Scientist: The target is a bacterial DUF1330 domain-containing protein.

Target sequence: MSVLVLVQGNPKPDKAEILQQYQQVARAVIGKHGGQPVARGSGIGSLHGAHKWQVGIVIRFPDEASVRAWYADPDYQKVLPLRDQAYGEGELEITMFQE

Starting nanobody, numbered sequentially along the chain: QVQLQESGGGLVQAGGSLRLSCAASGNTDNISSVGWYRQAPGKERELVASIINDGSTNYADSVKGRFTISRDNAKNTVYLQMNSLKPEDTAVYYCAALVFDYSSGNFDFLHVYTYWGQGTQVTVSS

Predicted starting complex, target first:
Amino acid sequence: MSVLVLVQGNPKPDKAEILQQYQQVARAVIGKHGGQPVARGSGIGSLHGAHKWQVGIVIRFPDEASVRAWYADPDYQKVLPLRDQAYGEGELEITMFQE
Amino acid sequence: QVQLQESGGGLVQAGGSLRLSCAASGNTDNISSVGWYRQAPGKERELVASIINDGSTNYADSVKGRFTISRDNAKNTVYLQMNSLKPEDTAVYYCAALVFDYSSGNFDFLHVYTYWGQGTQVTVSS
């Protein structure tokens, strides 16, 4: 069954260009593996828990194998250094949920 | 478009305090985070502290416990309270804002921009 991927992140204020470069590739590879964005939002606060997020994105994939194929794709893996520059340690979480 | 104006820099003796302000104007509704950066002579610009729209903060190890970033949303202003200042805190301090332009209605982050202020000098004498 389809899998939801939750992306929650706090990109650094000075890294807009790096974020754009990463996202251009990430979007293409997500699409190649059947991922379809279904929701996005700006953080407006936390109702419970310590962590607060600037951005949230929900992406639906056909199955878990497709998610793992996206994440393992060499084209996606090559831009992980850009992702790491755009986000700080512990400032990006990408999680999967079975629908 | 966002314009940022820093203020509050100056000369202060070691152990003293200063409060920097970063006032934002223009299309400020889409600011997702603001950061204070500093650059000392001969060094690379470095993050000092940042704050996101929902209030989470981050600090460089060198300033933890001494500096506090905060925000007044009614004034569109972010502050950096700097206590227990040391000569090594001497630098030009800049604020930067990360802005997402969601007006295109798209899902991606291709329309994201960083805006910088002009900088304010902080000098800490021994």

Colleague: All structures and binding effects here come from computation rather than measurement.

Scientist: Would D to S at position 54, D to N at position 108 and F to W at position 109 together be a gain or a loss for binding?

Colleague: A predicted gain, making this the current lead. In CDR3, N108 gives up a salt bridge to target R27, while the larger W109 trades target L19, Q23 and V55 for R27, I30 and I59, keeping I57. In CDR2, S54 moves from target G45 and K52 to G43 and I44, and hydrogen-bonds to the W53 backbone. No single edit can take the credit.

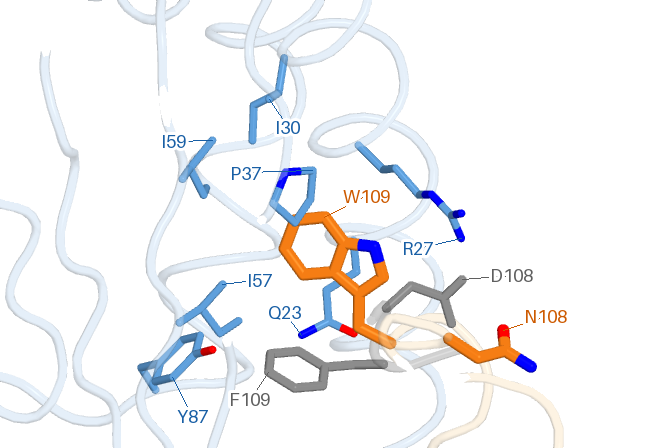
F to W at position 109 and D to N at position 108 near target R27, I30 and I57, with old side chains gray, new ones orange and target residues blue. These views use one predicted model apiece and draw its polar contacts as dashes; the discussion ignores those that don't recur across predictions.

Scientist: Would a variant with S to Y at position 32, G to V at position 35 and I to N at position 52 bind less well than the current lead?

Colleague: Yes, far less well in the prediction, with no reliable placement on the target. Binder S32 in CDR1 had hydrogen-bonded to target Q54, G35 had grazed P13, and I52 had rested against K52, W53 and Q54. Crowding or lost hydrophobic contact could be responsible.

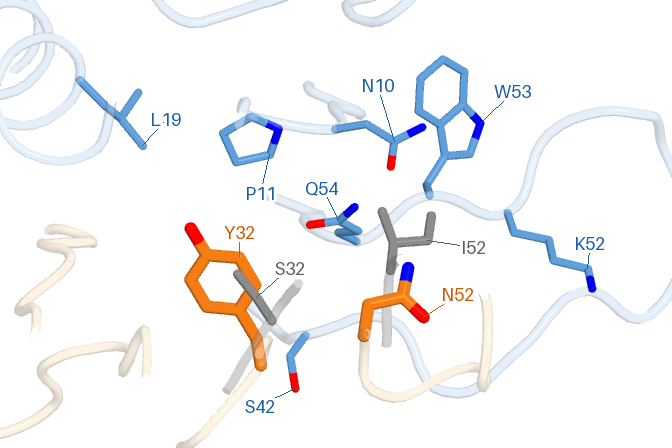
I to N at position 52 and S to Y at position 32 near target K52, W53 and Q54.

Scientist: Is binding better after I to V at position 52 alone, or not?

Colleague: Not. It's predicted to be far worse. Valine is just one carbon shorter, yet it leaves target K52, W53 and Q54 for N10, and neighboring binder N53 loses target G43. Isoleucine's reach seems to seat CDR2.

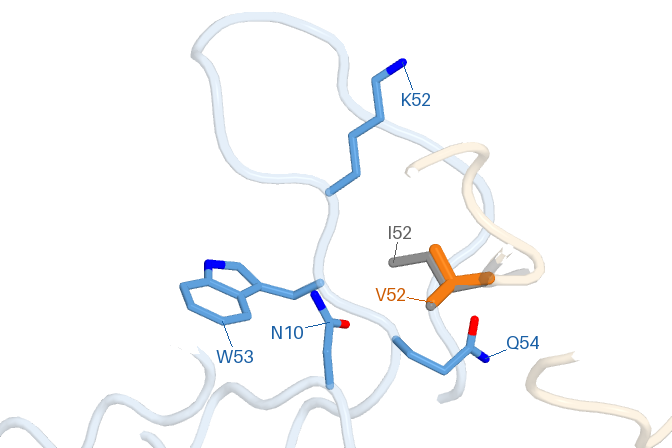
I to V at position 52 near target N10, K52, W53 and Q54.

Scientist: Would you keep or drop V to H at position 112?

Colleague: Drop it; predicted binding suffers badly, and the model cannot settle on a complex. This CDR3 valine nestles against target helix residues A16, L19 and Q20, a spot that probably has little tolerance for a larger, polar ring.

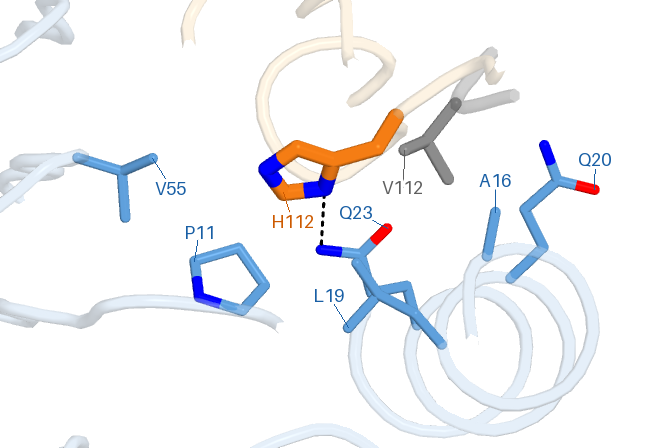
V to H at position 112 near target A16, L19 and Q20.

Scientist: Take G to D at position 35, S to L at position 54 and G to L at position 55. Gain or loss?

Colleague: A large predicted loss, leaving the binding arrangement uncertain. The binder's glycines had brushed target P13 and K52, respectively. Replacing them adds bulk and restricts the backbone, while leucine cannot make serine's hydrogen bond to target W53. Any of these might matter.

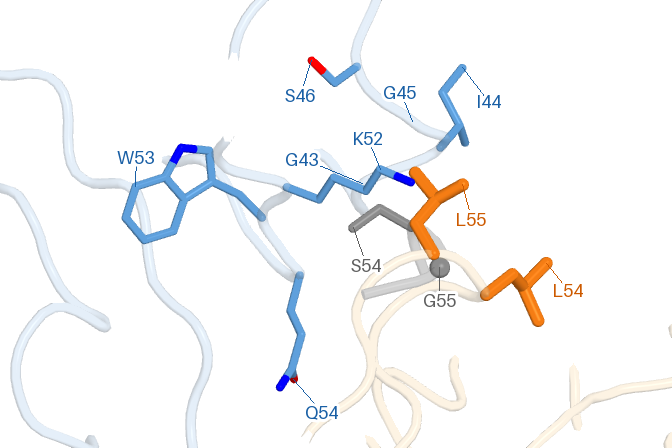
S to L at position 54 and G to L at position 55, overlaid on the earlier pose near target G43, K52 and W53.

Scientist: Would N to T at position 108 bind less well than the current lead?

Colleague: No, it's expected to bind about as well. Binder N108 has no lasting target contact here, and threonine only skims target R27, so little is exchanged. We keep asparagine.

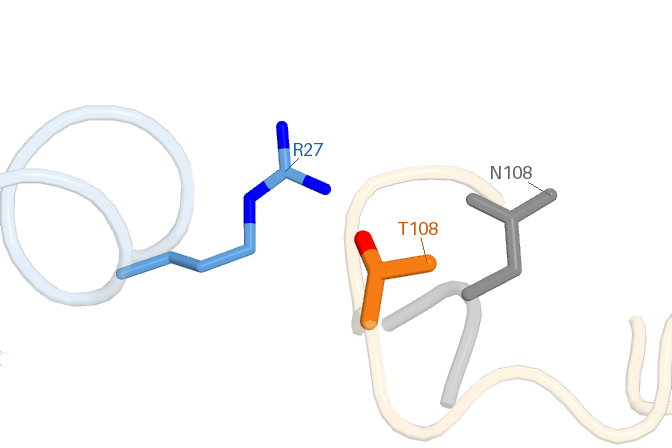
N to T at position 108 near target R27.

Scientist: Does L to G at position 98 improve binding, or not?

Colleague: Not. The prediction is much worse, with no dependable docking. This CDR3 leucine sits against target P11, P13 and A16. Glycine likely leaves a hole in that nonpolar patch and may loosen the binder's loop.

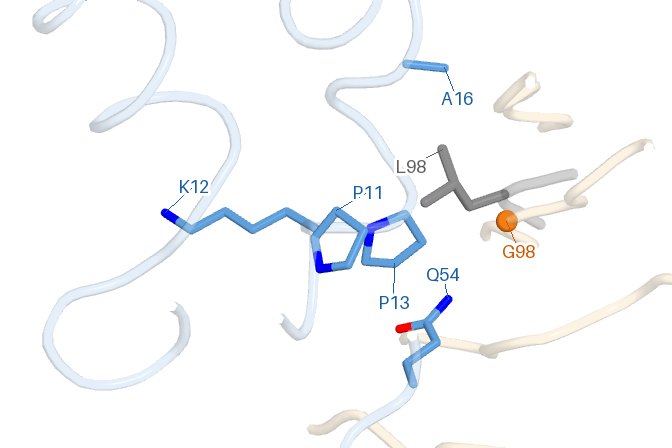
L to G at position 98 near target P11, P13 and A16.

Scientist: Keep or drop N to S at position 53, N to Y at position 108 and W to Q at position 109?

Colleague: Drop them; modelled binding suffers. The binder shifts, with Y108 taking over tryptophan's place against target R27, I30, I57 and I59, and Q109 hydrogen-bonding to Q20. That patch apparently attracts an aromatic ring. Meanwhile, binder S53 loses asparagine's hold on target G43 and Q54, and binder S32 also lets go of Q54.

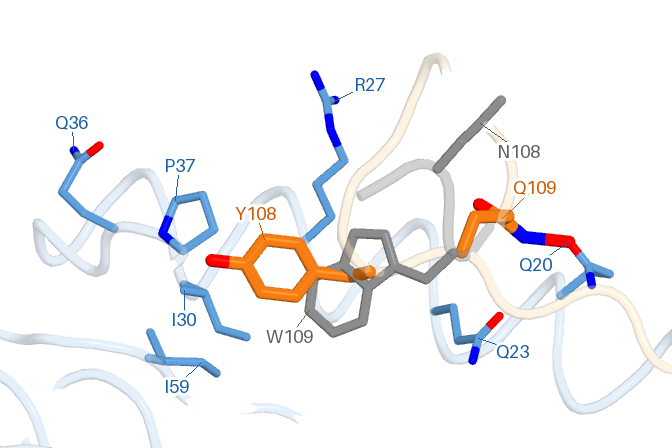
W to Q at position 109 and N to Y at position 108 near target Q20, R27, I30 and I59.

Scientist: Would S to G at position 50, A to Q at position 97 and L to F at position 110 be a gain or a loss?

Colleague: A heavy predicted loss, with no trustworthy complex. Binder S50 and A97 had only grazed target P13, while L110 lay against Q23 and Q24, its backbone hydrogen-bonded to Q20. These contacts don't identify a culprit.

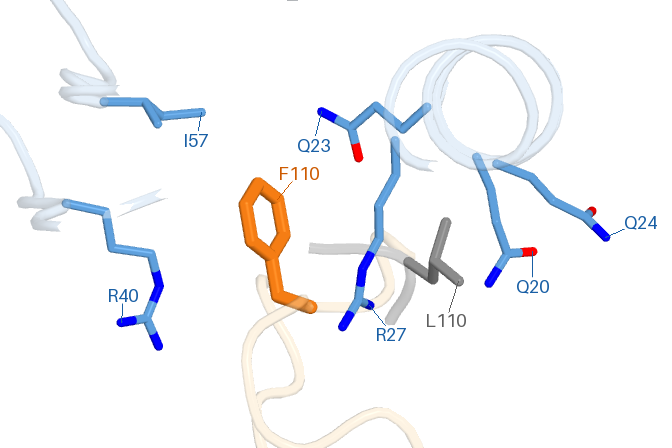
L to F at position 110, overlaid on the earlier pose near target Q20, Q23 and Q24.

Scientist: Would T to A at position 114 bind less well than the current lead?

Colleague: Yes, far less well by prediction, and its placement is unresolved. This CDR3 threonine touches target D14 and hydrogen-bonds to the backbone of P13 and A16. Alanine lacks the hydroxyl, which probably removes an anchor.

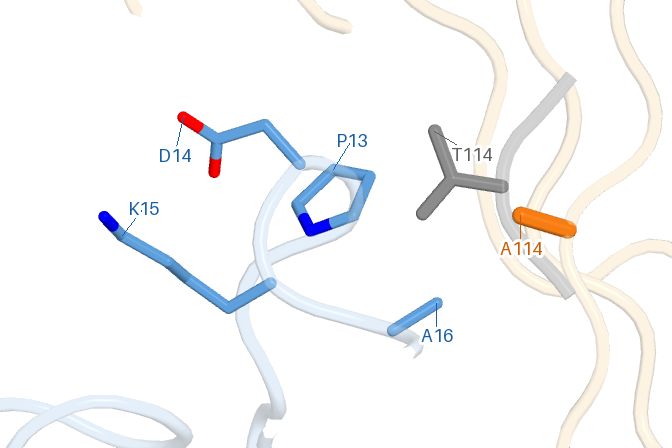
T to A at position 114 near target P13, D14 and A16.

Scientist: Is binding better after S to G at position 54, A to V at position 96 and L to G at position 98?

Colleague: No, it's computed to be far worse, without a convincing fit. Binder S54 had hydrogen-bonded to target W53, and A96 had brushed P13. Removing binder L98 was already very damaging alone, so we learn little about the other edits.

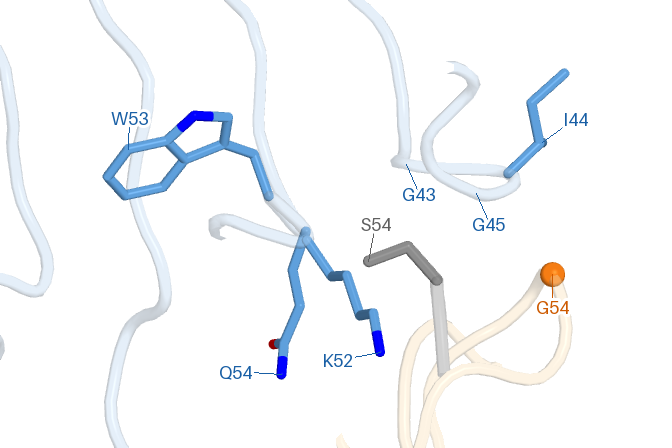
S to G at position 54 near target G43, I44 and W53.

Scientist: Would you keep L to F at position 98, H to Y at position 111 and Y to R at position 113?

Colleague: Drop them; predicted binding falls sharply, and no clear arrangement emerges. Binder H111 and Y113 had only light contact with target Q20 and A16, respectively. Phenylalanine may be too bulky for leucine's place by target P11 and P13, though this variant doesn't isolate that.

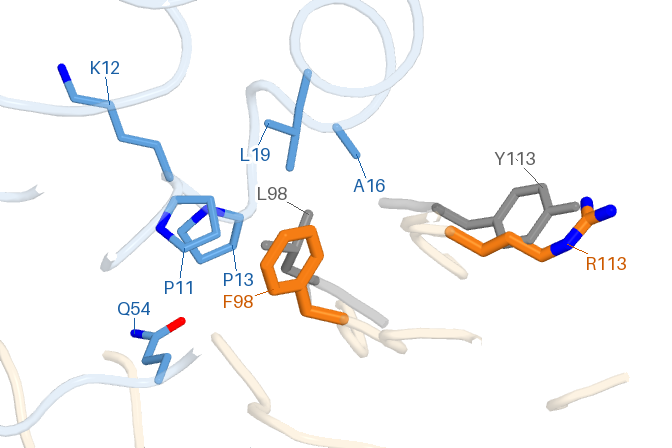
L to F at position 98 and Y to R at position 113 near target P11, P13 and A16.

Scientist: Gain or loss for S to N at position 32, F to P at position 107 and W to D at position 109?

Colleague: A large loss in the prediction. Binder F107 had covered the target strand from P37 to R40, and W109 the patch around I30, I57 and I59. Neither replacement holds a contact, and aspartate's charge plausibly suits those isoleucines poorly. Binder N32 still touches target Q54 but loses the hydrogen bond.

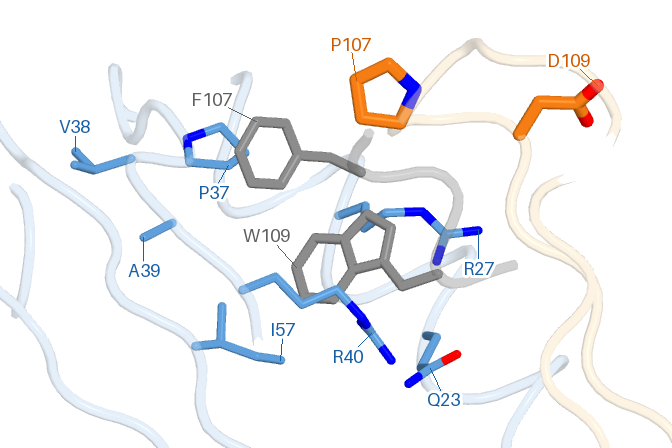
F to P at position 107 and W to D at position 109 near target R27, P37, R40 and I57.

Scientist: Would S to G at position 56 bind less well than the current lead?

Colleague: No, it's predicted to bind better, and it becomes the current lead. This CDR2 serine rested on target K52, which glycine hardly reaches, so the contacts don't explain the gain. Perhaps glycine lets the binder's loop turn more easily.

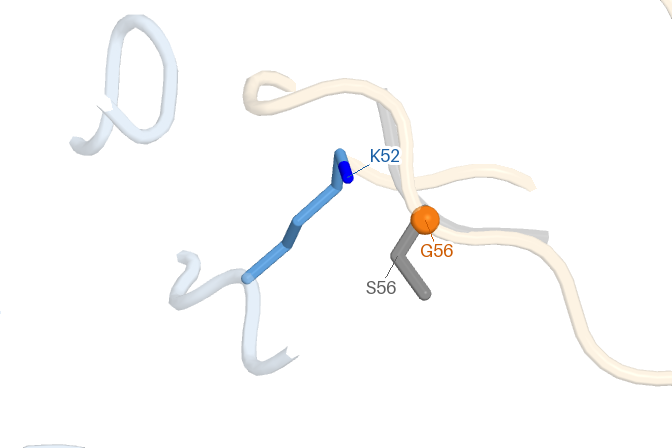
S to G at position 56 near target K52.

Scientist: Is binding better with S to H at position 33, N to W at position 106 and W to Q at position 109, or not?

Colleague: Not. It's expected to be far worse, with no assured position on the target. Binder S33 had lightly touched target P11, P13 and Q54, where histidine might crowd, and N106 had no persistent contact. Binder W109 had met target Q23, R27 and I30. Every variant replacing that tryptophan has fared worse, though always alongside other edits.

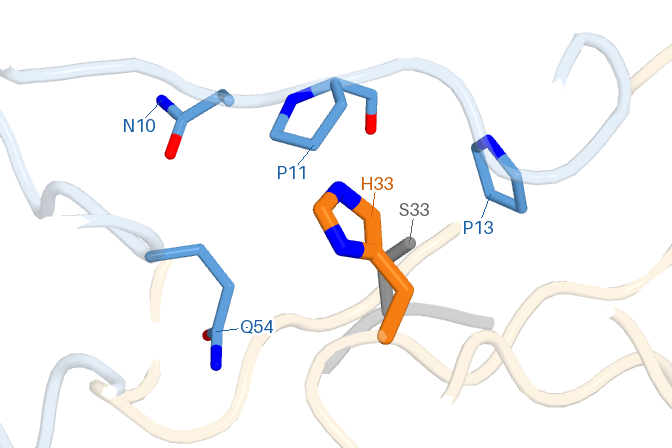
S to H at position 33 near target P11, P13 and Q54.

Scientist: Keep or drop S to F at position 50, F to I at position 100 and L to Y at position 110?

Colleague: Keep them; predicted binding improves, giving a new current lead. Binder F50 lies against target P13, which serine only grazed, and aromatic rings pair well with proline. The smaller I100 retains target V55 but releases P11 and L19. Y110 moves from target Q23 and Q24 to the hydrophobic V55 and I57, its backbone bond switching from Q20 to R27. Binder Y102 also gains hydrogen bonds to target R40 and S42. The gain belongs to the set.

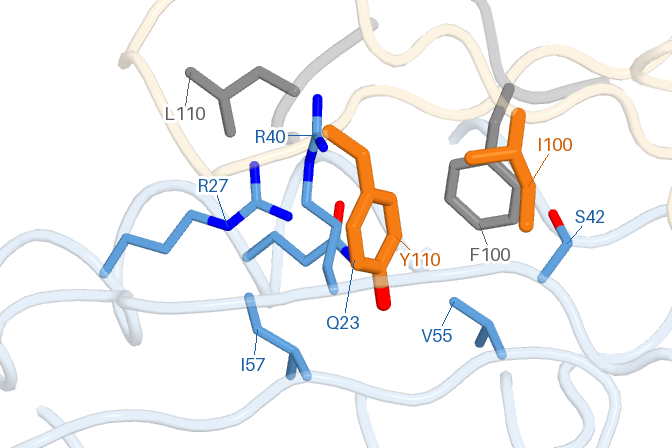
L to Y at position 110 and F to I at position 100 near target R27, V55 and I57, with the old binder overlaid on the new pose.

Scientist: Would T to Q at position 114 be a gain or a loss?

Colleague: A predicted loss. Glutamine keeps target D14 and the A16 backbone bond, but bonds to K15 instead of P13. Binder N53 also loses its hydrogen bond to target G43. Given alanine's result, this site seems to favor a side chain both polar and short.

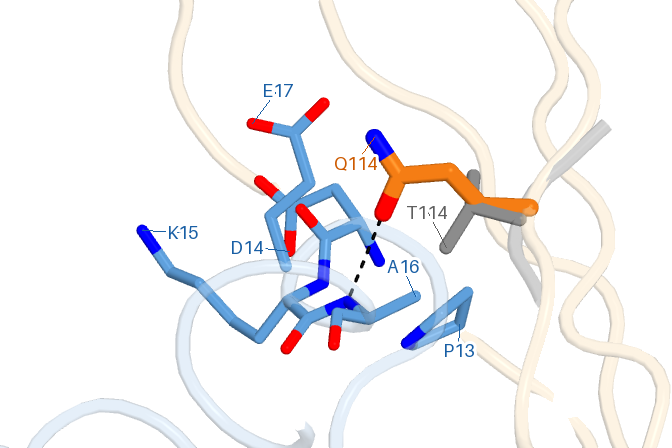
T to Q at position 114 near target P13, D14, K15 and A16.

Scientist: Would I to V at position 52, N to S at position 53 and T to Q at position 114 bind less well than the current lead?

Colleague: Yes, far less well in the model. Binder V52 loses target K52 and W53, S53 bonds to Q54 but loses G43, and Q114 again trades P13 for K15. Binder S32 and S33 also lose their hydrogen bonds to target Q54. The valine and glutamine edits each hurt alone, and combining them with serine brings no rescue.

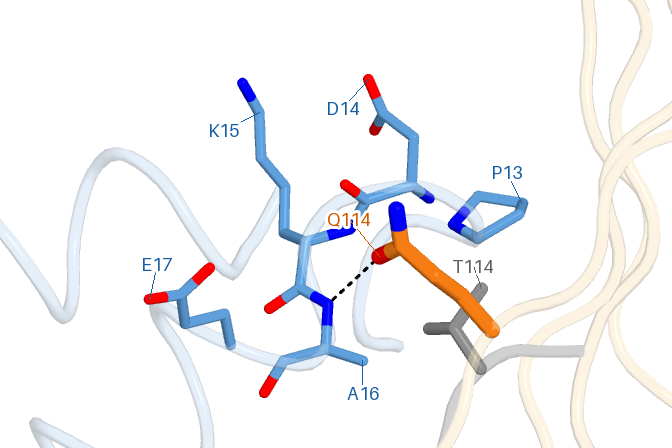
T to Q at position 114 in the combined variant, near target P13, K15 and A16.

Scientist: Which design is best overall?

Colleague: The current lead, carrying F50, S54, G56, I100, N108, W109 and Y110. It's predicted to bind far better than the start, with a confidently modelled interface.

Final sequence: QVQLQESGGGLVQAGGSLRLSCAASGNTDNISSVGWYRQAPGKERELVAFIINSGGTNYADSVKGRFTISRDNAKNTVYLQMNSLKPEDTAVYYCAALVIDYSSGNFNWYHVYTYWGQGTQVTVSS

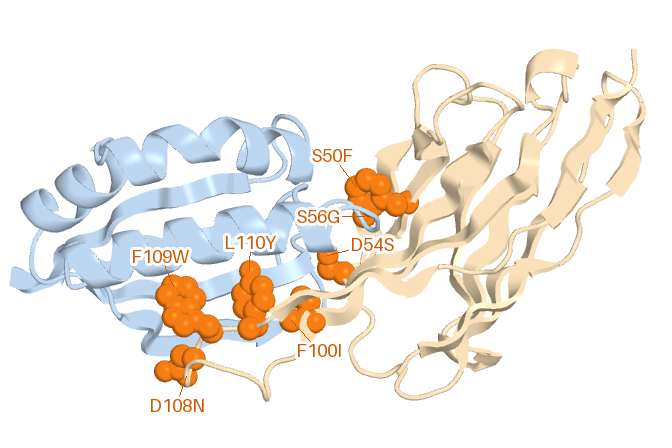
The final complex, with the target pale blue, the binder pale orange and side chains that differ from the start as orange spheres.

Scientist: So what does this target want from a binder?

Colleague: The predictions favor nonpolar side chains of the right size: binder I52 against target K52, W53 and Q54, L98 against P11, P13 and A16, and V112 against A16 and L19. They also favor short, polar T114 bonding to the target backbone, and glycine at binder position 56. Single edits support these choices.

With less certain individual credit, they favor aromatics: binder F50 on target P13, W109 on I30, I57 and I59, and Y110 beside I100 on V55. Polar contacts complete the modelled interface, with binder S32, S33, N53 and S54 around target W53 and Q54, Y37 at D14, and Y102 and N108 along P37 to S42.

The predictions argue against shortening binder I52 or L98, putting a bulky polar ring at 112, removing or extending the polar group at 114 and, more tentatively, replacing W109 with a polar or charged residue.